# Designing a minibinder against CbiX

The target is the bacterial cobalamin biosynthesis protein CbiX.

Target sequence: MDSKKTIKEKIGLLIIDHGSRKREANHMLFEIVKLVRSIKPDLIIYGAHMELAVPTIEDGIKWCIKNGATHIIAHPYMLSPGRHAKEDIPRMINTIVSKKSNITYEVTDPLGVDTRIAELVLKRSGF

Starting binder sequence: GESSMTIESLKRLIEEGLAALREAGVSEEEVKIVAEQVEYFLDQLEARGEAATSDELVRSSYDPAKKILAEALAEFREANQ

Folding the sequences together gives this model.
Amino acid sequence: MDSKKTIKEKIGLLIIDHGSRKREANHMLFEIVKLVRSIKPDLIIYGAHMELAVPTIEDGIKWCIKNGATHIIAHPYMLSPGRHAKEDIPRMINTIVSKKSNITYEVTDPLGVDTRIAELVLKRSGF
Amino acid sequence: GESSMTIESLKRLIEEGLAALREAGVSEEEVKIVAEQVEYFLDQLEARGEAATSDELVRSSYDPAKKILAEALAEFREANQ
């Protein structure tokens, strides 16, 4: 019997914000990518913007694939499940990935509600 | 260059681009913001290591970094005319 495990999916995490004409806002996403990588160093991870700035979602998908990803997890880096998180990002990802052979994807919920978010609110508020 | 793209090519681009911002009179505070933004692309390549880096992958970081540096300079010049 073959004792080899099946070849595992290679996952790319694509963290996506709205994008901004303000450079400061755009680089904040990159700081989050650095923090995530510091926690999980071998992760294929990339930050991308929906619009207004580079890198774009398409850039990010291509980067993940070029790094060997066969499954892309797209995370809307947004607080709540608005139109961008629930509709626009899934549609944009599908449009790009559907043209690629042997690449799958999923889109996560945005940050939403979490004890750690509540703790950060208190910290930033001086408590 | 036109031939081979390396991580060193990207480092040179960033160094020269930031120097151009300083020469134009951009404040150190703003240069730092731009530096942090473009260093993301270098960090992405370095996280993969040299053995996993191809010309195409380097270019995928080089081109966005170049665009950001050029736009920062143009924006500064427009704001100060």

Nothing here is measured: every structure and every effect on binding is a model's prediction.

## The binder's second and third helices

The first variant swaps L57Q in helix 3 of the binder, and the prediction is a loss in affinity. Glutamine replaces a hydrophobic side chain with a polar one, but neither design has a reliable placement on the target, so contacts cannot explain the result. The starting design remains the incumbent, the best so far.

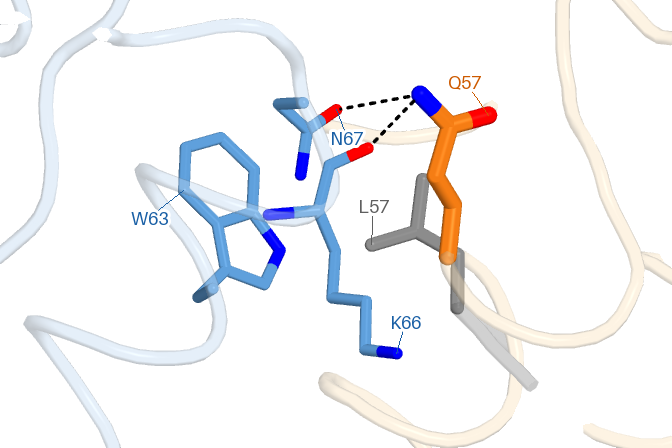
L57Q near target W63, K66 and N67, with the old side chain gray, the new one orange and target residues blue. In every panel, a dashed line is a polar contact in that particular model; the description keeps to bonds found in a majority of the models.

Compared with the incumbent, Y40F ranks lower for predicted binding. The swap removes a hydroxyl from helix 2 while keeping the aromatic ring. The binding mode is still too uncertain to assign that hydroxyl a partner.

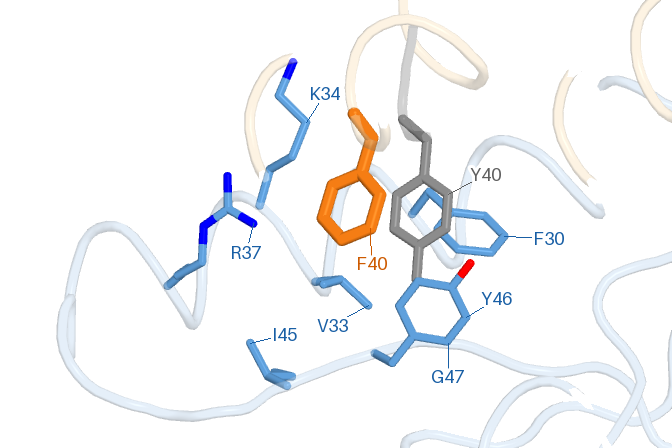
Y40F with target residues including F30, V33, R37 and Y46.

Given F41I, the variant is expected to fall short of the incumbent. Isoleucine, branched at its β-carbon, replaces a flat ring in helix 2. Again there is no dependable pose to interpret.

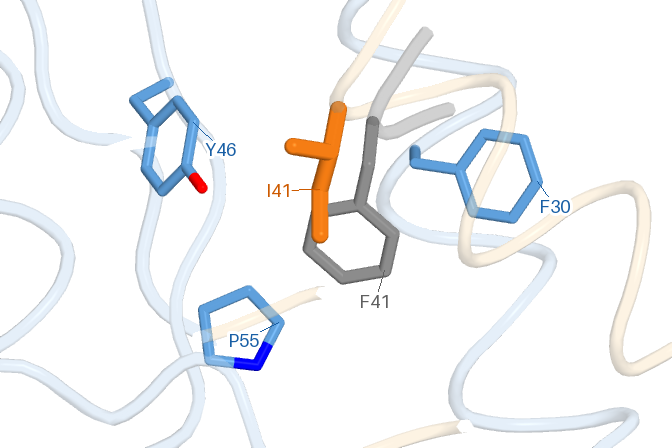
F41I with target F30, Y46 and P55.

Once V34T, Q37P and L57Q are made, the binder is predicted to grip more loosely. Two hydrophobic side chains become polar, and proline removes a backbone hydrogen-bond donor from helix 2. With the pose unresolved, no one swap can be blamed.

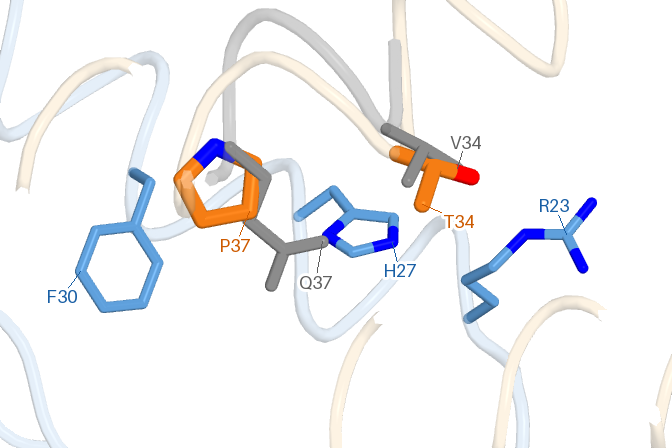
Q37P and V34T near target R23, H27 and F30, with the old binder laid onto the new pose.

For E30P, I33Y and R48E together, the computed binding outlook is negative. Helix 2 receives a proline, a bulkier side chain and a charge reversal, and the complex remains poorly defined. The starting design stands.

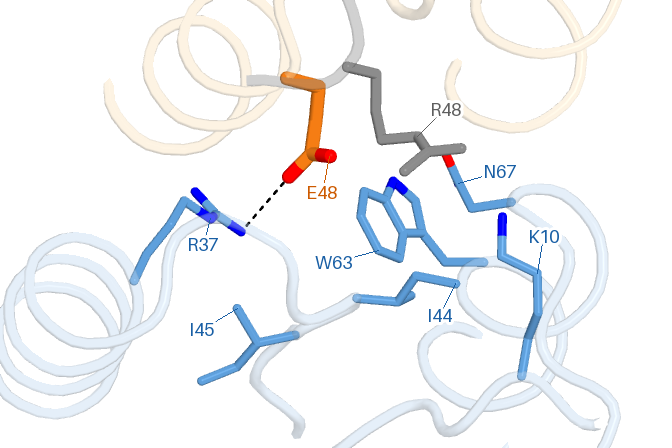
R48E with target residues including R37, W63 and N67.

The S60V variant has increased predicted affinity and becomes the incumbent. A credible pose now appears, with valine on helix 3 resting against target K62 and W63. The tryptophan ring and the hydrocarbon stem of lysine offer a nonpolar surface, which plausibly suits valine better than serine's hydroxyl.

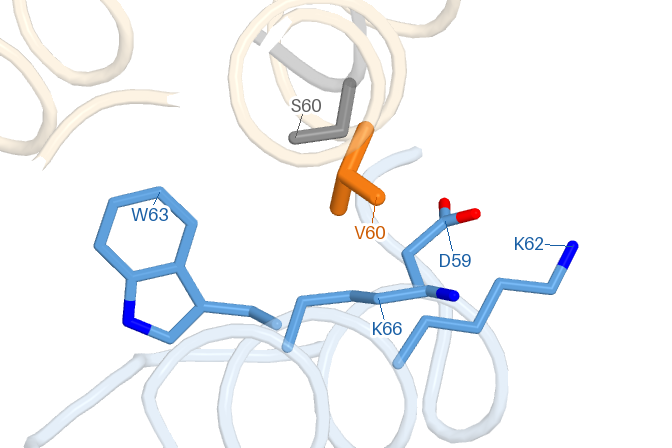
S60V with target D59, K62, W63 and K66.

## Around target W63 and R23

The combination E36A, A47T and R48G points to a loss in predicted affinity. In the incumbent, binder E36 grazes target H27, binder A47 lies against target R37, and binder R48 packs on target W63 and N67, hydrogen bonding to the latter. The variant docks differently: its A36 meets target Y46 and W63, while positions 47 and 48 have no lasting partners. Losing the arginine may matter, but its effect is not isolated.

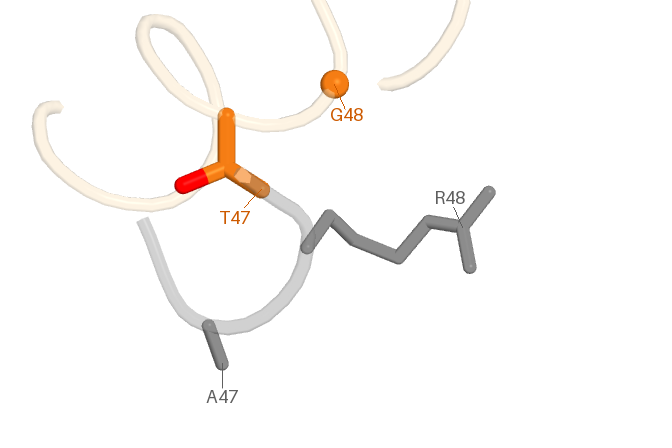
R48G and A47T, with the old binder laid onto the new pose and no target residue close enough to draw.

Set against the incumbent, the variant with Y40W, E56I and L57E ranks far lower for predicted binding and has no reliable pose. Binder Y40 had packed against target F30, V33 and Y46 and hydrogen bonded to the backbone of target G47. Binder E56 had formed a salt bridge with target K66, and binder L57 had covered target W63, K66 and N67. A larger ring, a lost ion pair or a charge beside tryptophan could each contribute.

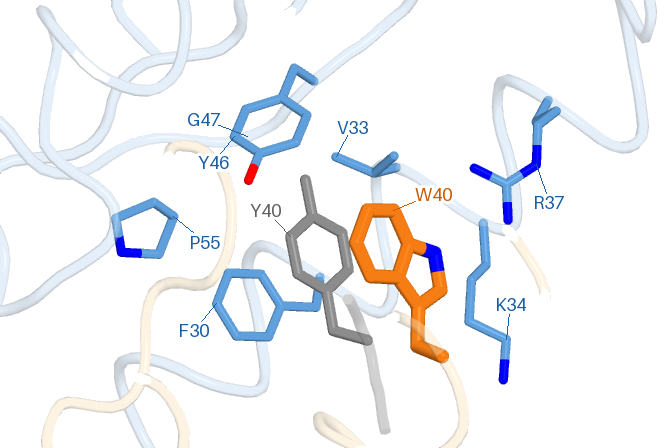
Y40W among target residues including F30, V33, Y46 and G47, with the variant laid onto the earlier pose.

With L57F, the variant is expected to bind less well than the incumbent. Phenylalanine reaches the same target residues as leucine, W63, K66 and N67, but binder L45 loses its contact with target W63. The extra bulk may hinder neighboring packing.

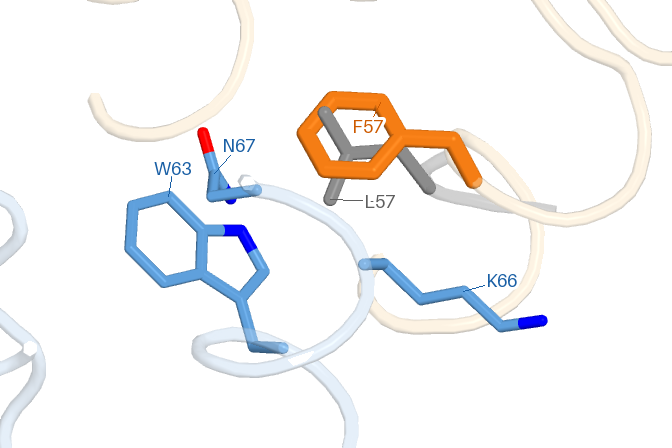
L57F with target W63, K66 and N67.

After Q37R, F41Y and A72P, the modelled grip is far looser and the pose becomes uncertain. Binder Q37 had hydrogen bonded to target R23, binder F41 had rested on target P55, and binder A72 had just brushed target R23. Arginine facing arginine could repel, and proline could distort helix 3, but these explanations cannot be separated.

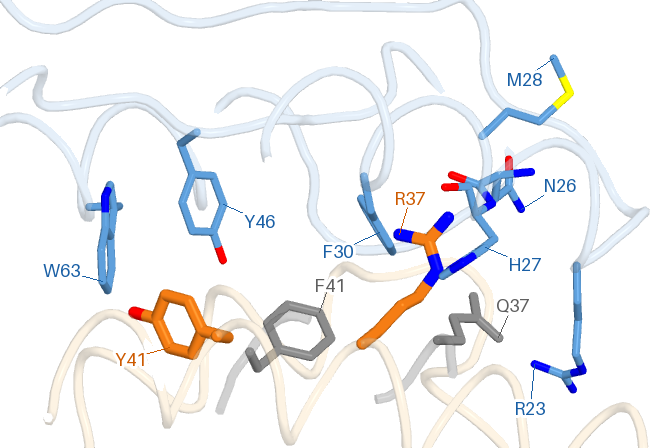
Q37R and F41Y near target residues including R23, H27, F30 and Y46, with the variant laid onto the earlier pose.

The predicted binding outlook for F41P, P64I and E75D is positive, and all three are carried into a new incumbent. The pose shifts. Binder position 41 moves from target P55 to Y46 and W63. Binder P64 had touched only target V54, whereas isoleucine fits among target Y46, P55, D59 and W63. The shorter D75 gives up the salt bridge to target R23.

Elsewhere, binder I33 moves from target E24 to H27, binder E36 gains a hydrogen bond to that histidine, binder Q37 leaves target R23, and binder E30 approaches the like-charged target E24. Broader hydrophobic packing at position 64 is an attractive explanation, though the credit belongs to the three swaps jointly.

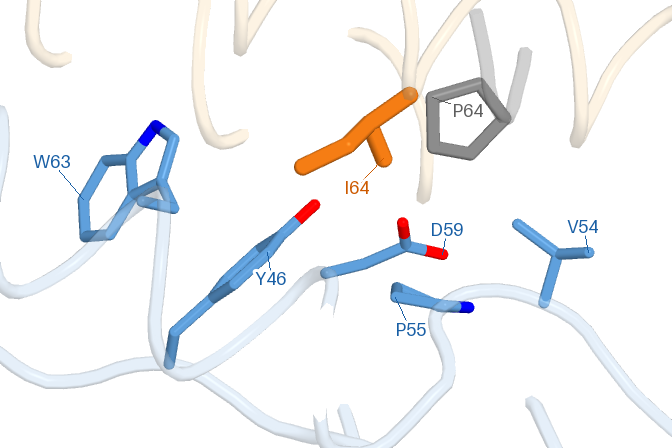
P64I with target Y46, V54, P55, D59 and W63.

The variant carrying L57Q, V60S and E71Q has decreased predicted affinity. Binder position 57 retains only target N67, and serine at 60 touches target K66 instead of K62 and W63. Binder Q71 keeps the hydrogen bond to the backbone of target V54 but no longer packs on target A53 and V54. Binder E56 also stops packing on target K66. The loss agrees with the earlier preference for valine at 60, without proving it responsible.

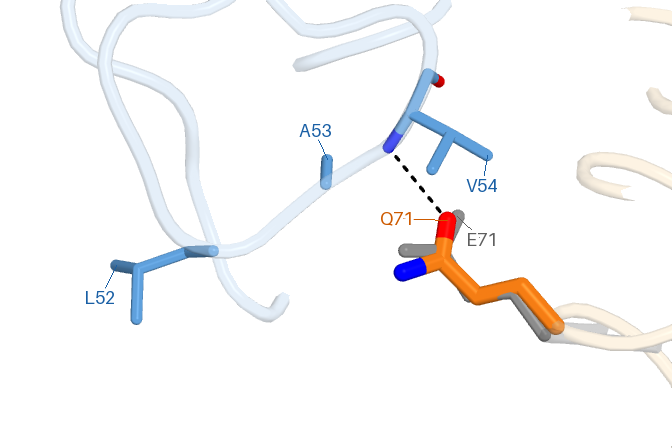
E71Q with target L52, A53 and V54.

## The aromatic patch and its polar rim

For Q44K, the forecast is a loss in affinity. Glutamine on helix 2 hydrogen bonds to target R37 and packs against target R37 and W63; lysine keeps only the tryptophan contact. Binder Q37 also loses a hydrogen bond to the backbone of target V54. A positive charge is probably a poor neighbor for the target's arginine.

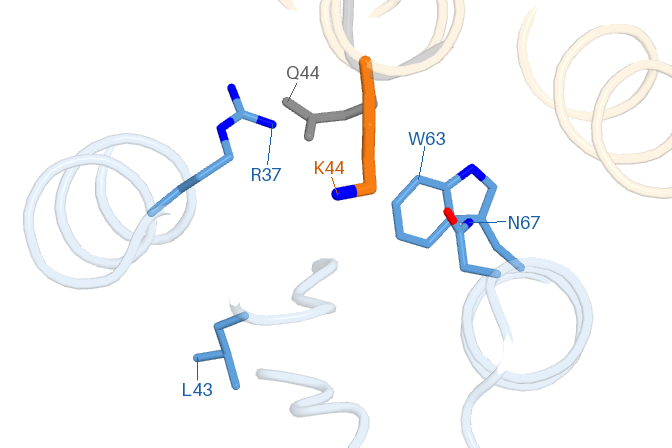
Q44K with target R37, L43, W63 and N67.

Relative to the incumbent, P41I ranks far lower for predicted binding. Proline sits against target Y46 and W63, while isoleucine only skims Y46. Binder R48 and V60 gain some packing, but binder Y40 shifts toward target F30, losing target R37 and a hydrogen bond to the backbone of target I45. Isoleucine's shape may prevent helix 2 from seating properly.

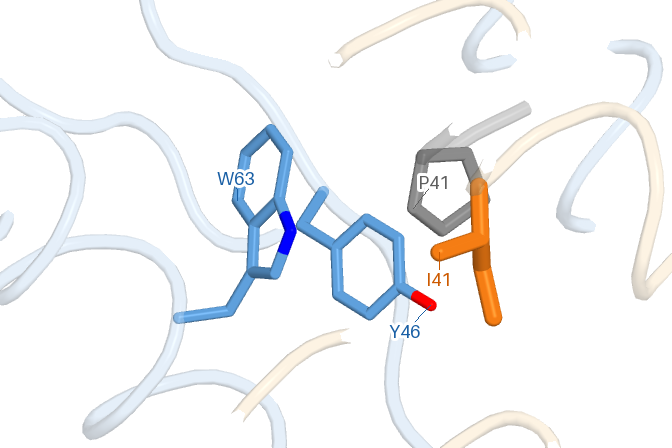
P41I with target Y46 and W63.

Given L57Q alone, the variant is expected to surpass the incumbent, and it takes its place. Leucine had packed on target W63, K66 and N67; glutamine only lightly touches the last two. Binder V60 gains contact with target K66, but binder P41 leaves target Y46, and binder Q37 and Q44 each lose a hydrogen bond.

These contacts do not readily explain the gain. The same swap was unfavorable in the starting design, so its value apparently depends on the surrounding sequence. The result also suggests that V60S, E71Q or both caused the loss when they accompanied it.

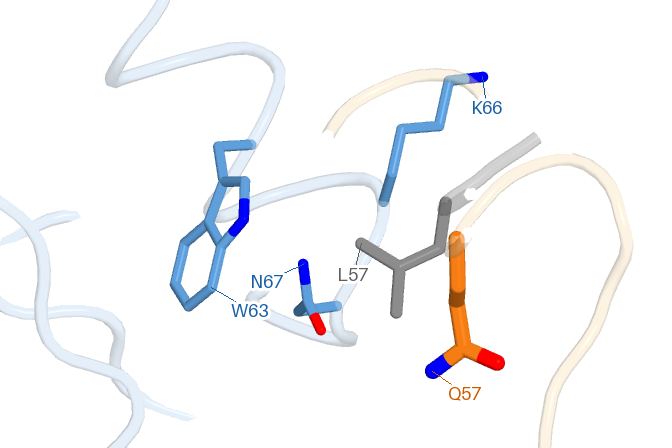
L57Q with target W63, K66 and N67.

Once E30Y, R48N and I68V are made, the binder is predicted to hold less tightly. Tyrosine removes the like-charge pairing with target E24 and packs on target R23 and H27, while valine keeps isoleucine's partners, target V54 and P55. Asparagine, however, loses arginine's hydrogen bond to target N67, and binder Y40 loses target V33, K34 and the backbone bond to I45. These losses may outweigh the relief at position 30.

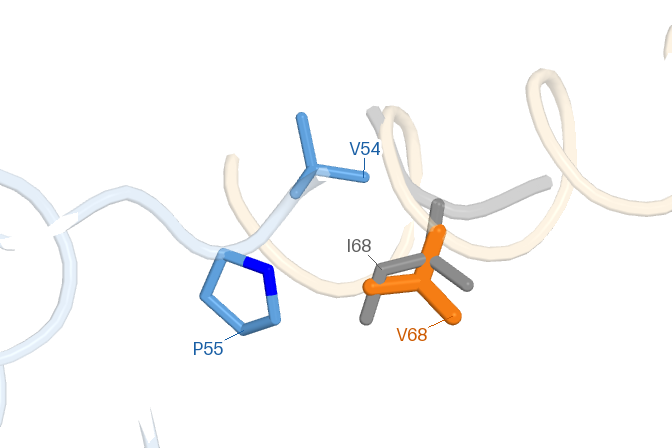
I68V with target V54 and P55.

The computed binding outlook for P41L is neutral, so proline stays. Leucine keeps target W63 and adds Y46. Binder E30 gains a salt bridge with target R23, while binder I68 loses target P55. Since leucine is tolerated where its isomer isoleucine was not, branching close to the backbone seems more troublesome here than size.

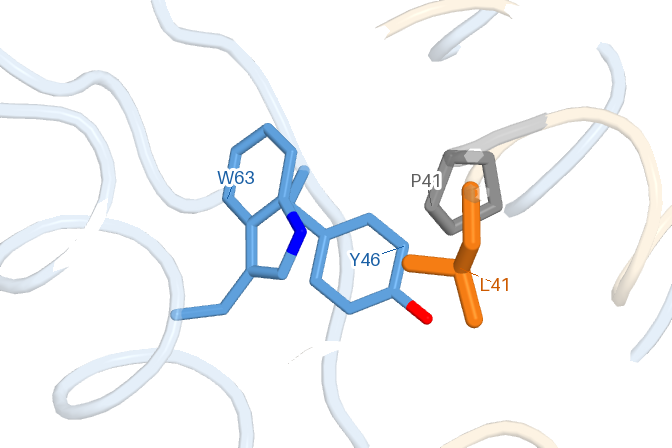
P41L with target Y46 and W63.

The K67H variant has sharply decreased predicted affinity. Lysine on helix 3 packs against target V54 and forms a salt bridge with target D59. Histidine, shorter and mostly uncharged, preserves only the packing. Binder P41 regains target Y46, but this apparently cannot make up for the missing ion pair.

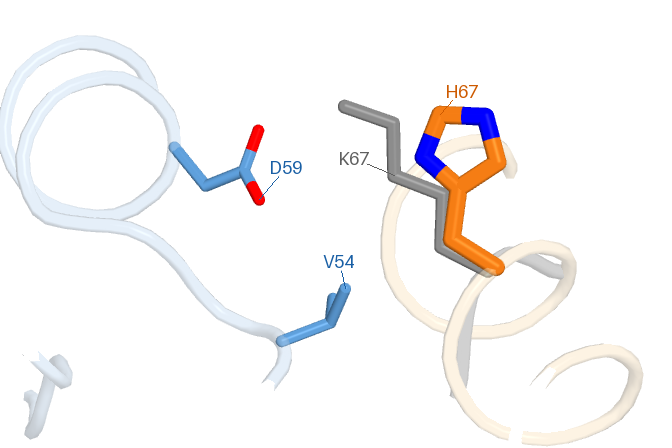
K67H with target V54 and D59.

## What this target wants

The best design carries F41P, L57Q, S60V, P64I and E75D. Its predicted binding is far better than that of the start, and its interface is modelled with confidence.

Final binder sequence: GESSMTIESLKRLIEEGLAALREAGVSEEEVKIVAEQVEYPLDQLEARGEAATSDEQVRVSYDIAKKILAEALADFREANQ

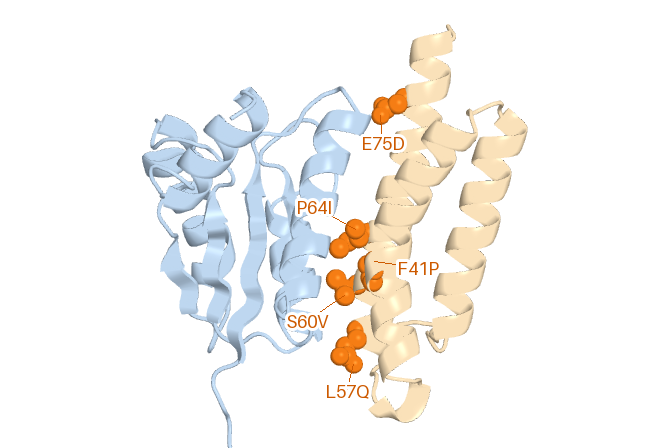
The whole final complex, with the target pale blue, the binder pale orange and side chains that differ from the start as orange spheres.

The predictions favor a nonpolar core around target Y46, V54, P55 and W63. The binder supplies valine at 60, isoleucine at 64 and 68, and proline or leucine at 41. Binder Y40 extends this surface across target V33, K34, R37 and Y46 and hydrogen bonds to the backbone of target I45.

Around that core, they favor complementary polar groups, most clearly lysine at binder position 67 opposite target D59 and neutral glutamine at 44 beside target R37. In the final model, binder E56 also pairs with target K66, binder E36 with target K34, and binder E71 and D75 with target R23. Binder R48 and S61 hydrogen bond to target N67 and W63, respectively. None of these additional pairings is tested alone.

The predictions disfavor isoleucine at binder position 41, lysine at 44, serine at 60 and histidine at 67. At position 57, phenylalanine does worse than leucine, whereas glutamine is favored once the core is in place, despite making less contact.